Mutations in a minibinder directed at a Pseudoalteromonas sialate O-acetylesterase

Target, sialate O-acetylesterase from Pseudoalteromonas (possibly a single domain of the enzyme): MLKKLALCGLLAISTQSKADDYLLYFMGGQSNMEGFGFNKDLPAQYKKPVENTLLFFGNPVADDALNGGKGVWTNLMPGFGTGARSTEHSIILSERFGPELSFGKRLSELTDKKIAIIKYARGGSSIALGASGFGTWGQNYADNTKINQWDNFQNTVRAALANNDIDGDGEADTLVPAGIIWMQGEADAYHEQASKVYLANLTSLMNDMKMAFGDKELPIILGRIEDSGKTPETRMMPHIESVW

Starting minibinder, 66 residues: MVIIRLGNVTIIVPFPSSDEDVEREYLFVANLTLPSGETYLSDIKLIIRRKNGEVEVEVEIEATPR

Predicted starting complex, target first:
Amino acid sequence: MLKKLALCGLLAISTQSKADDYLLYFMGGQSNMEGFGFNKDLPAQYKKPVENTLLFFGNPVADDALNGGKGVWTNLMPGFGTGARSTEHSIILSERFGPELSFGKRLSELTDKKIAIIKYARGGSSIALGASGFGTWGQNYADNTKINQWDNFQNTVRAALANNDIDGDGEADTLVPAGIIWMQGEADAYHEQASKVYLANLTSLMNDMKMAFGDKELPIILGRIEDSGKTPETRMMPHIESVW
Amino acid sequence: MVIIRLGNVTIIVPFPSSDEDVEREYLFVANLTLPSGETYLSDIKLIIRRKNGEVEVEVEIEATPR
């Protein structure tokens, strides 16, 4: 049994979320957020759709590619890891899963409120413009004929929030912003200049993300990345200390 | 803002934008990794309050070995 530090008077103020409201989370980043777990290796308890938990999977594409951020609300289940794809009408699940699965499953056990997750992640992507060829999140990207990961994020959120009935029960749903989970930095940590400005870039990006949900007081959880190399000679992210 | 570091996880708590007394509760789940390399699935509850112009952040963590 885990020990809790006792806090006073909980729930007295937490009235923003009604029993039929959805707690709304955003999960974004790069490869570790996409997720490389194999569905076949999951324990049995994770292999079924998660009760009362929905996910909008924004279609991940490279900078300047079409159809980024398109998606549909569906139950959280295995298959939203790397290789998953979406259109406005459908999801093609992959054989992989990411951190959204345990996040949503465990949250659904901690509260009687429904859970809604918007996920958009692009493997290999950096925040700094020019640091990655796989995608960039920098908000000052190009004119209106070009789009990057920030634009794909905005498209994902706009599409997800445009649906007033995300569970299809015929009644409007209320989505209450509850947090941002960010797992990214590897691509920036690979480059000296990108790593030096990462904190400033991350701060700017997170501030704009909060405003996309209309809640500048929204907490953010950053997941630290791990370099697979164990020695200076095997490190894959030589500037990781500057990022994290 | 307030920055809280919990092993491999960093929590960023922005200051409230209004002067009104307020208390908000947030729930998160994270995999916390200790220096030993062991990972714990951890339930995190944040209570963020402004009272009499002061911002307080209280954190409750329950960690379960994975």
């Amino acid at each position: 049994m885990l020990k809790k530090l006792a806090l006073c008077g909980l729930l007295a103020i937490s009235t923003q979320s009604k029993a039929d409201d959805y707690l709304l989370y955003f999960m974004g980043g790069q490869s570790n957020m996409e997720g490389f777990g194999f569905n076949k290796d999951l324990p049995a308890q994770y292999k079924k759709p998660v009760e009362n938990t929905l996910l909008f999977f924004g279609n991940p594409v490279a900078d300047d590619a079409l159809n980024g951020g398109k998606g549909v609300w569906t139950n959280l289940m295995p298959g939203f890891g790397t290789g998953a794809r979406s259109t406005e009408h459908s999801i093609i699940l992959s054989e992989r899963f990411g951190p959204e699965l345990s996040f949503g499953k465990r949250l659904s056990e901690l509260t009687d409120k429904k859970i809604a997750i918007i996920k958009y992640a692009r493997g290999g992507s950096s925040i700094a413009l020019g640091a990655s060829g796989f995608g960039t999140w920098g908000q000052n990207y190009a004119d209106n004929t070009k789009i990057n990961q920030w634009d794909n994020f905005q498209n994902t959120v706009r599409a997800a929030l445009a649906n007033n009935d995300i569970d299809g029960d015929g009644e409007a749903d209320t989505l209450v912003p509850a947090g941002i989970i960010w797992m990214q930095g590897e691509a920036d940590a690979y480059h000296e200049q990108a790593s030096k400005v990462y904190l400033a870039n991350l701060t700017s990006l997170m501030n704009d993300m909060k405003m996309a949900f209309g809640d500048k007081e929204l907490p953010i959880i950053l997941g630290r990345i791990e370099d697979s190399g164990k020695t200076p000679e095997t490190r894959m992210m030589p500037h990781i200390e500057s990022v994290w | 803002m307030v920055i809280i570091r919990l092993g491999n996880v960093t929590i960023i708590v922005p200051f409230p934008s209004s002067d009104e007394d307020v208390e908000r509760e947030y729930l998160f789940v994270a995999n916390l990794t200790l220096p030993s390399g062991e990972t714990y699935l951890s339930d995190i509850k944040l209570i963020i309050r402004r009272k009499n112009g002061e911002v307080e952040v209280e954190v409750e963590i329950e960690a379960t070995p994975r």

All structures and outcomes below were computed, and they describe predicted interface quality that no experiment has tested.

1. The first mutation, L27I, was made in the starting design, which served as the parent, the best design so far. L27 lay in the binder's third strand and formed a backbone hydrogen bond with target Y25. The modelled interface deteriorated sharply, and the parent was retained. The variant could not be placed on the target with confidence. Isoleucine is the same size as leucine but branches at the β-carbon, so bulk next to the main chain may have been hard to accommodate here.

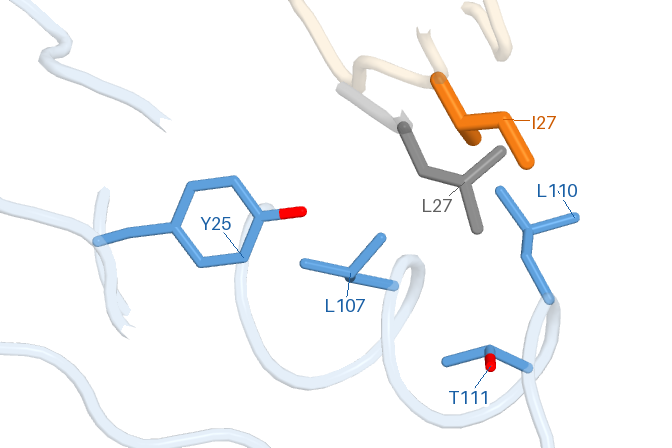
L27I beside target Y25, L107, L110 and T111, with the old side chain in gray, the new one in orange and target residues in blue. These views use one predicted model apiece and draw its polar contacts as dashes; a bond that most other predictions lack is treated as absent in the text.

2. E60Q removed a negative charge from the binder's fifth strand, where E60 had no consistent contact with the target. Predicted affinity was much lower, and the mutation was discarded. No reliable binding mode emerged for the variant, a result the contacts did not explain.

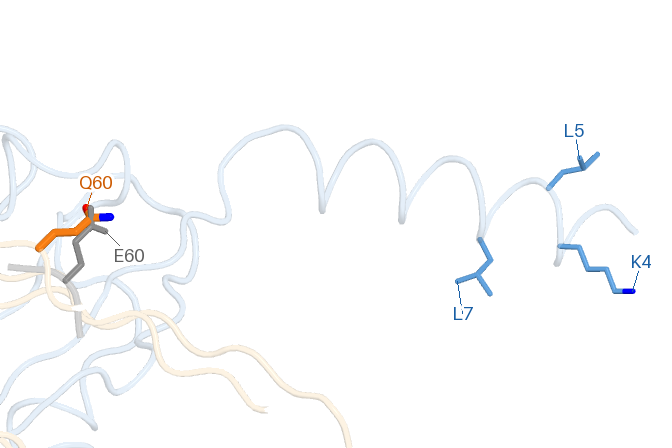
E60Q, shown with target K4, L5 and L7.

3. V29T replaced a methyl group with a hydroxyl in the third strand, where V29 rested against F103, R106 and L107 of a target helix. The modelled interface improved, and this variant became the parent. T29 still touched F103 and R106 but no longer L107, while the neighbouring binder residue F28 gained contact with F103. Threonine preserves the compact, β-branched shape of valine, and its polarity may have suited a position next to an arginine. A closer fit of F28 could also have contributed.

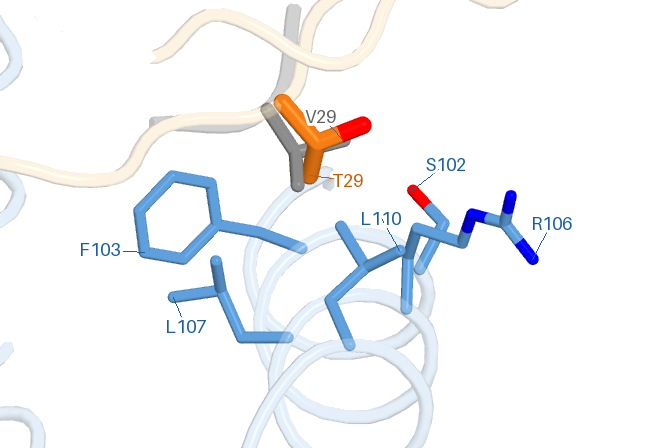
V29T with target S102, F103, R106, L107 and L110.

4. L27I was next made in the parent carrying T29, in which L27 touched target T111 as well as hydrogen bonding through its backbone to target Y25. Predicted affinity fell steeply, so the parent stood. As in step 1, the variant had no dependable placement. The failure in both backgrounds suggested that the difficulty lay in the shape of isoleucine, whether valine or threonine occupied position 29.

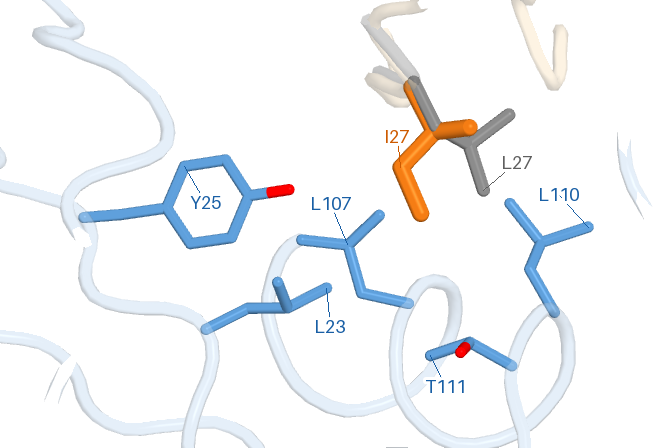
L27I with target L23, Y25, L107, L110 and T111.

5. F28I exchanged an aromatic ring in the third strand for a branched aliphatic group. F28 was the binder's most extensively engaged side chain, lying against target Y25, F103, G179, I181, P219 and I221. The modelled interface deteriorated severely, and the change was dropped. The prediction settled on no credible complex. Isoleucine is also hydrophobic, but it probably lacked the reach and flat surface needed to fill this largely nonpolar pocket.

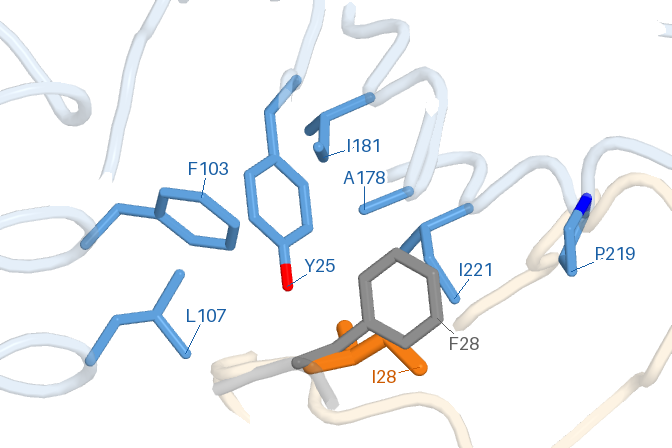
F28I, overlaid on the parent's pose, with target Y25, F103, L107, A178, I181, P219 and I221.

6. L27A cut back to a methyl group the residue that touched target T111 and made a backbone hydrogen bond to target Y25. The variant had far lower predicted affinity and was not kept. Its position on the target was uncertain. Alanine has the same backbone hydrogen-bonding groups as leucine, so the loss was more plausibly due to the missing side-chain bulk. Avoiding a β-branch was apparently not enough at this position.

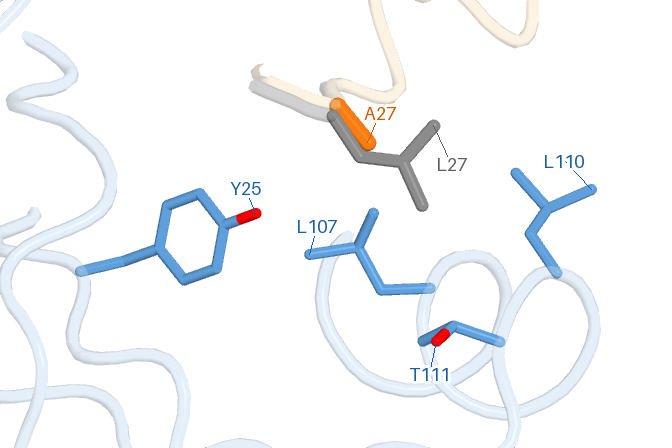
L27A, superimposed on the parent's pose, with target Y25, L107, L110 and T111.

7. T29L put a larger, nonpolar side chain in place of the threonine that lay against target F103 and R106. A large fall in predicted affinity followed, and T29 was retained. No trustworthy pose was obtained. Since the nonpolar valine had been workable, hydrophobicity alone was an unlikely cause. Leucine may have been too long for the space beside the helix, or less suited to the strand than the β-branched valine and threonine.

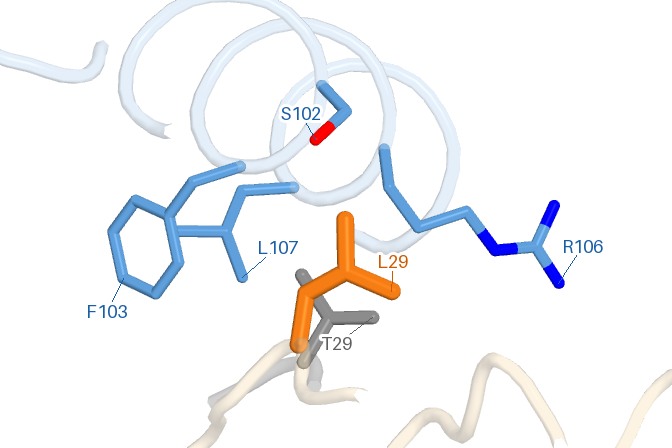
T29L, laid onto the parent's pose, with target S102, F103, R106 and L107.

8. S17D introduced a negative charge into a binder loop, where S17 hydrogen bonded to target E217 through both side chain and backbone. Predicted affinity was essentially unchanged, and the parent was kept. The binder shifted on the target, and D17 preserved the backbone bond to E217 while lying against target K216 and forming a salt bridge with it. That new ion pair may simply have offset the lost side-chain hydrogen bond and the cost of bringing an acid close to a glutamate.

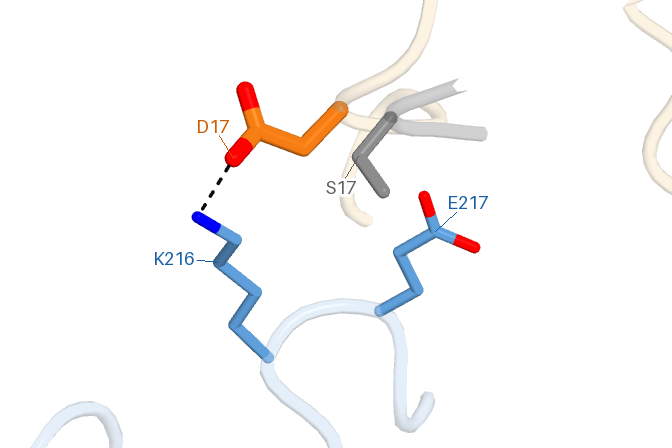
S17D with target K216 and E217.

9. R24H altered a third-strand arginine that formed salt bridges with D215 and E217 in a target loop. The modelled interface neither improved nor deteriorated appreciably, and the mutation was not adopted. The shorter, mostly uncharged H24 only grazed E217. The salt bridges therefore seemed to contribute little, perhaps because ion pairs at the rim of an interface compete with water.

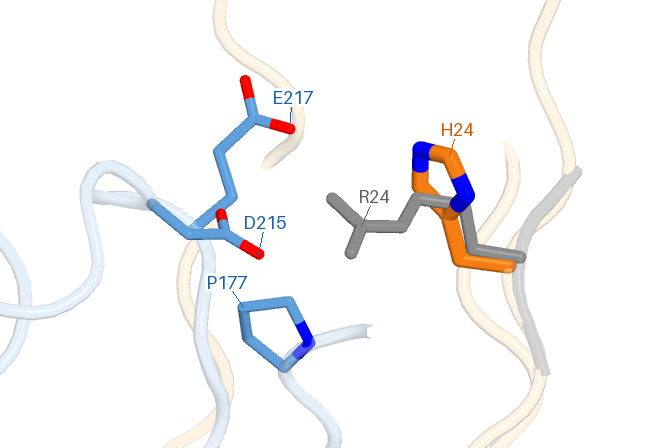
R24H with target P177, D215 and E217.

10. S42I placed a hydrophobic residue in the fourth strand, at a serine that made no persistent contact with the target. Predicted affinity rose, and the V29T/S42I design became the parent. I42 did not engage the target either, so the contacts offered no direct explanation. Isoleucine favors β-strand conformations, and it may have steadied the segment in which binder L41 and D43 met target R106.

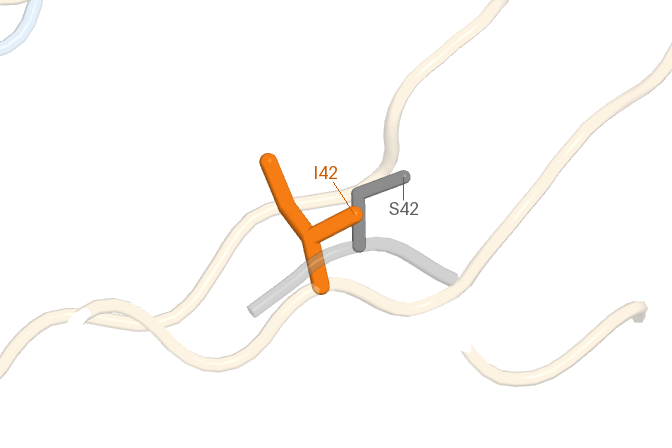
S42I, with no target residue near enough to be drawn.

11. R24H was then introduced into the V29T/S42I parent, where R24 still paired with target D215 and E217. Predicted affinity held roughly level, and the arginine stayed. H24 again made only glancing contact with E217. The agreement with step 9 strengthened the inference that these salt bridges were dispensable, although histidine brought no advantage of its own.

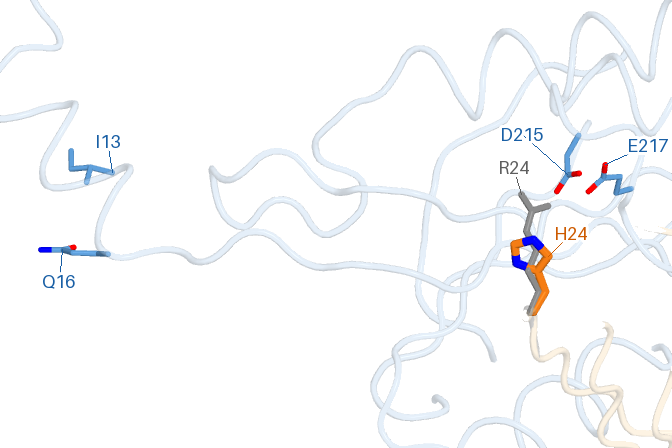
R24H with target I13, Q16, D215 and E217.

12. D43I replaced a fourth-strand aspartate that formed a salt bridge with target R106 and touched target L110. The modelled interface deteriorated markedly, and the variant was set aside. I43 still reached L110, but the salt bridge was gone and the binder had moved. Unlike the ion pairs of binder R24, this one appeared to help locate the binder. It may also have balanced the charge of R106, against which binder T29 and L41 both lay.

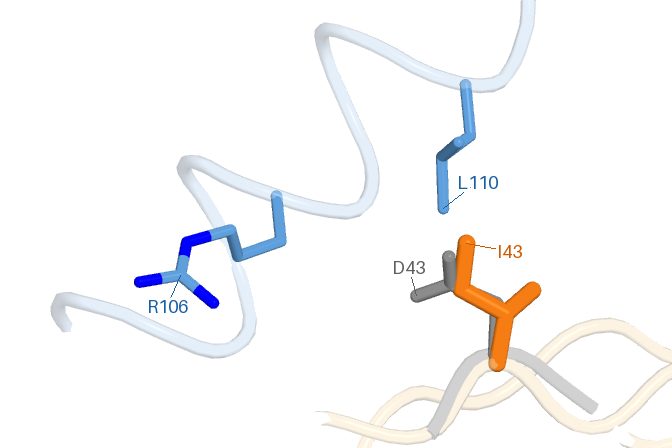
D43I with target R106 and L110.

13. F28Y added a hydroxyl to the ring that occupied the pocket formed by target Y25, F103, G179, I181, P219 and I221. Predicted affinity was about that of the parent, which was retained. In a shifted pose, Y28 kept contact with Y25, G179, I181 and I221 and lost it with F103 and P219. It also touched target A178 and hydrogen bonded to its backbone. The pocket thus appeared to accept another six-membered aromatic ring, with the new polar interaction perhaps compensating for the altered packing.

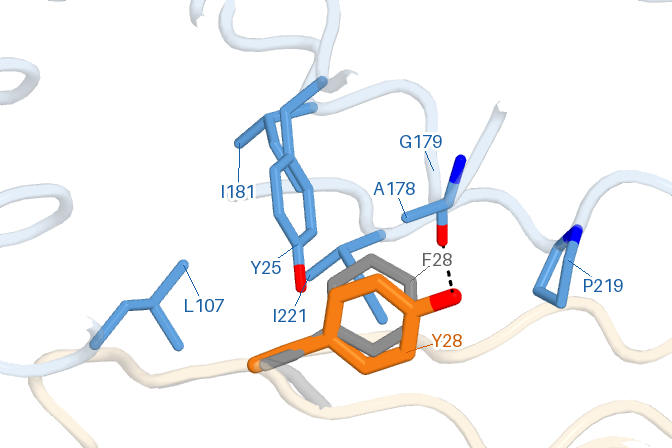
F28Y with target Y25, L107, A178, G179, I181, P219 and I221.

14. I11L moved the branch point of a second-strand side chain that rested on target I221. There was little change in the modelled interface, and I11 remained. L11 only brushed target I220 and I221. Close side-chain packing here was probably secondary to the backbone hydrogen bonds on either side, which joined binder T10 to target L222 and binder I12 to target I220.

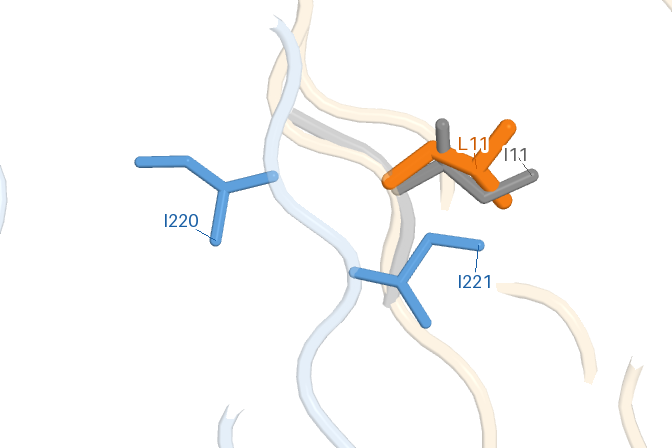
I11L with target I220 and I221.

15. L27M substituted a flexible, unbranched side chain for the leucine that touched target T111 and bonded through its backbone to target Y25. Predicted affinity stayed much the same, and the mutation was not carried forward. M27 reproduced the parent's interactions with Y25 and T111. Taken with the isoleucine and alanine variants, this suggested that the position needed a fairly long hydrophobic side chain that was slim next to the backbone.

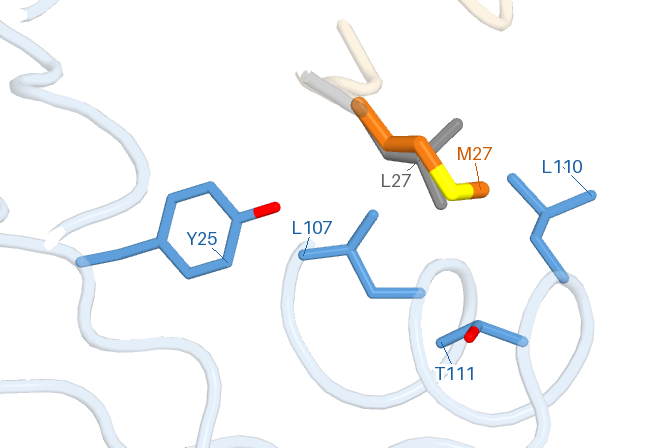
L27M with target Y25, L107, L110 and T111.

16. R49K exchanged one basic residue for another in the fourth strand, where R49 had no lasting contact with the target. The modelled interface was comparable to that of the parent, which stayed in place. K49 likewise remained outside the interface. A neutral result was consistent with a substitution that conserved charge away from the binding surface.

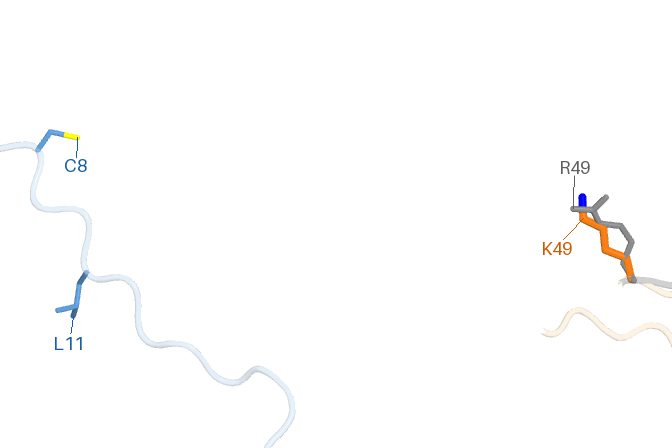
R49K, shown with target C8 and L11.

17. I12E put an acid into the second strand, where I12 lay against target L222 and shared a main-chain hydrogen bond with target I220. Predicted affinity was far lower, and the change was rejected. The variant found no convincing position on the target. Glutamate would have replaced nonpolar packing with a charge beside a leucine, and its weaker preference for strands may also have loosened the backbone pairing.

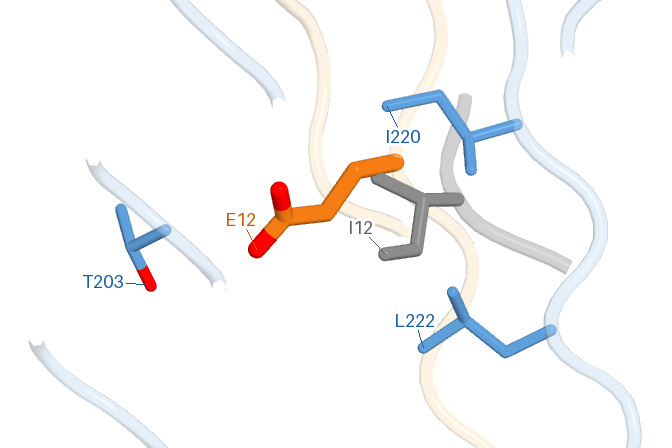
I12E, overlaid on the parent's pose, with target T203, I220 and L222.

18. F28H placed a smaller, polar ring at the position that contacted target Y25, F103, G179, I181, P219 and I221. Predicted affinity fell substantially, leaving the parent unchanged. H28 still touched Y25, G179 and I221 and hydrogen bonded to the backbone of target A178, but it lost F103, I181 and P219. New contacts of binder L27 with target L107 and L110, and of binder T29 with L107, did not make up the difference. Tyrosine had also bonded to A178 but had kept I181, which suggested that the pocket depended on a large, hydrophobic ring more than on that hydrogen bond.

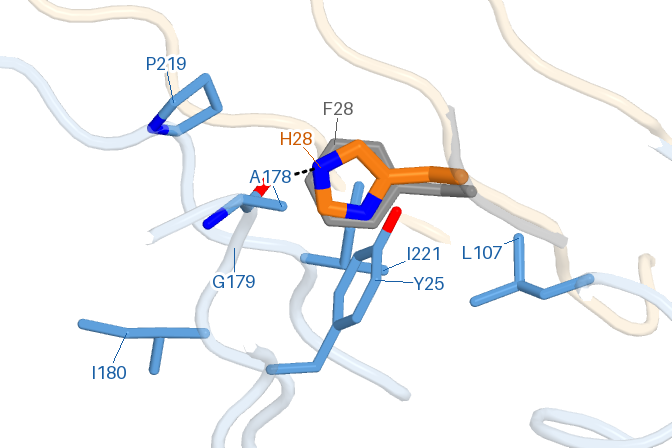
F28H with target Y25, L107, A178, G179, I180, P219 and I221.

The best design overall was V29T/S42I. Its interface was modelled with confidence, and its predicted affinity was much higher than that of the starting design.

Final sequence: MVIIRLGNVTIIVPFPSSDEDVEREYLFTANLTLPSGETYLIDIKLIIRRKNGEVEVEVEIEATPR

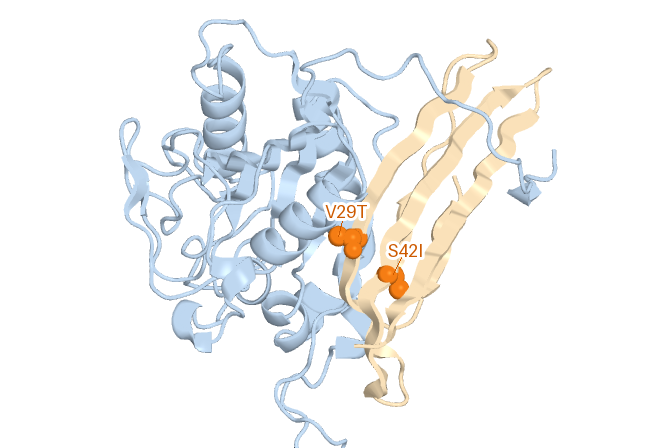
The final complex, with the target in pale blue, the binder in pale orange and the side chains that differ from the start as orange spheres.

For this target, the predictions favored a binder whose backbone paired with target I220, L222 and R224 through positions 12, 10 and 8, and with target Y25 through position 27. The main side-chain anchor was binder position 28, where phenylalanine or tyrosine suited the pocket around target Y25, I181 and I221. Against the target helix and adjoining T111, the models preferred leucine or methionine at 27, a small β-branched residue at 29, with threonine ahead of valine, and an aspartate at 43 to pair with target R106. They also favored hydrophobic isoleucine at 12 against target L222, and isoleucine over serine at 42, although that residue did not touch the target.

Binder positions 11, 17, 24 and 49 tolerated the substitutions tried, and neither adding a salt bridge at 17 nor losing those at 24 noticeably changed predicted affinity. The predictions argued against isoleucine or histidine at 28, alanine or a β-branch at 27, a longer side chain at 29, an acid at 12 and loss of the acid at 43. They also disfavored glutamine in place of binder E60, so a residue without target contacts could not be assumed free to change.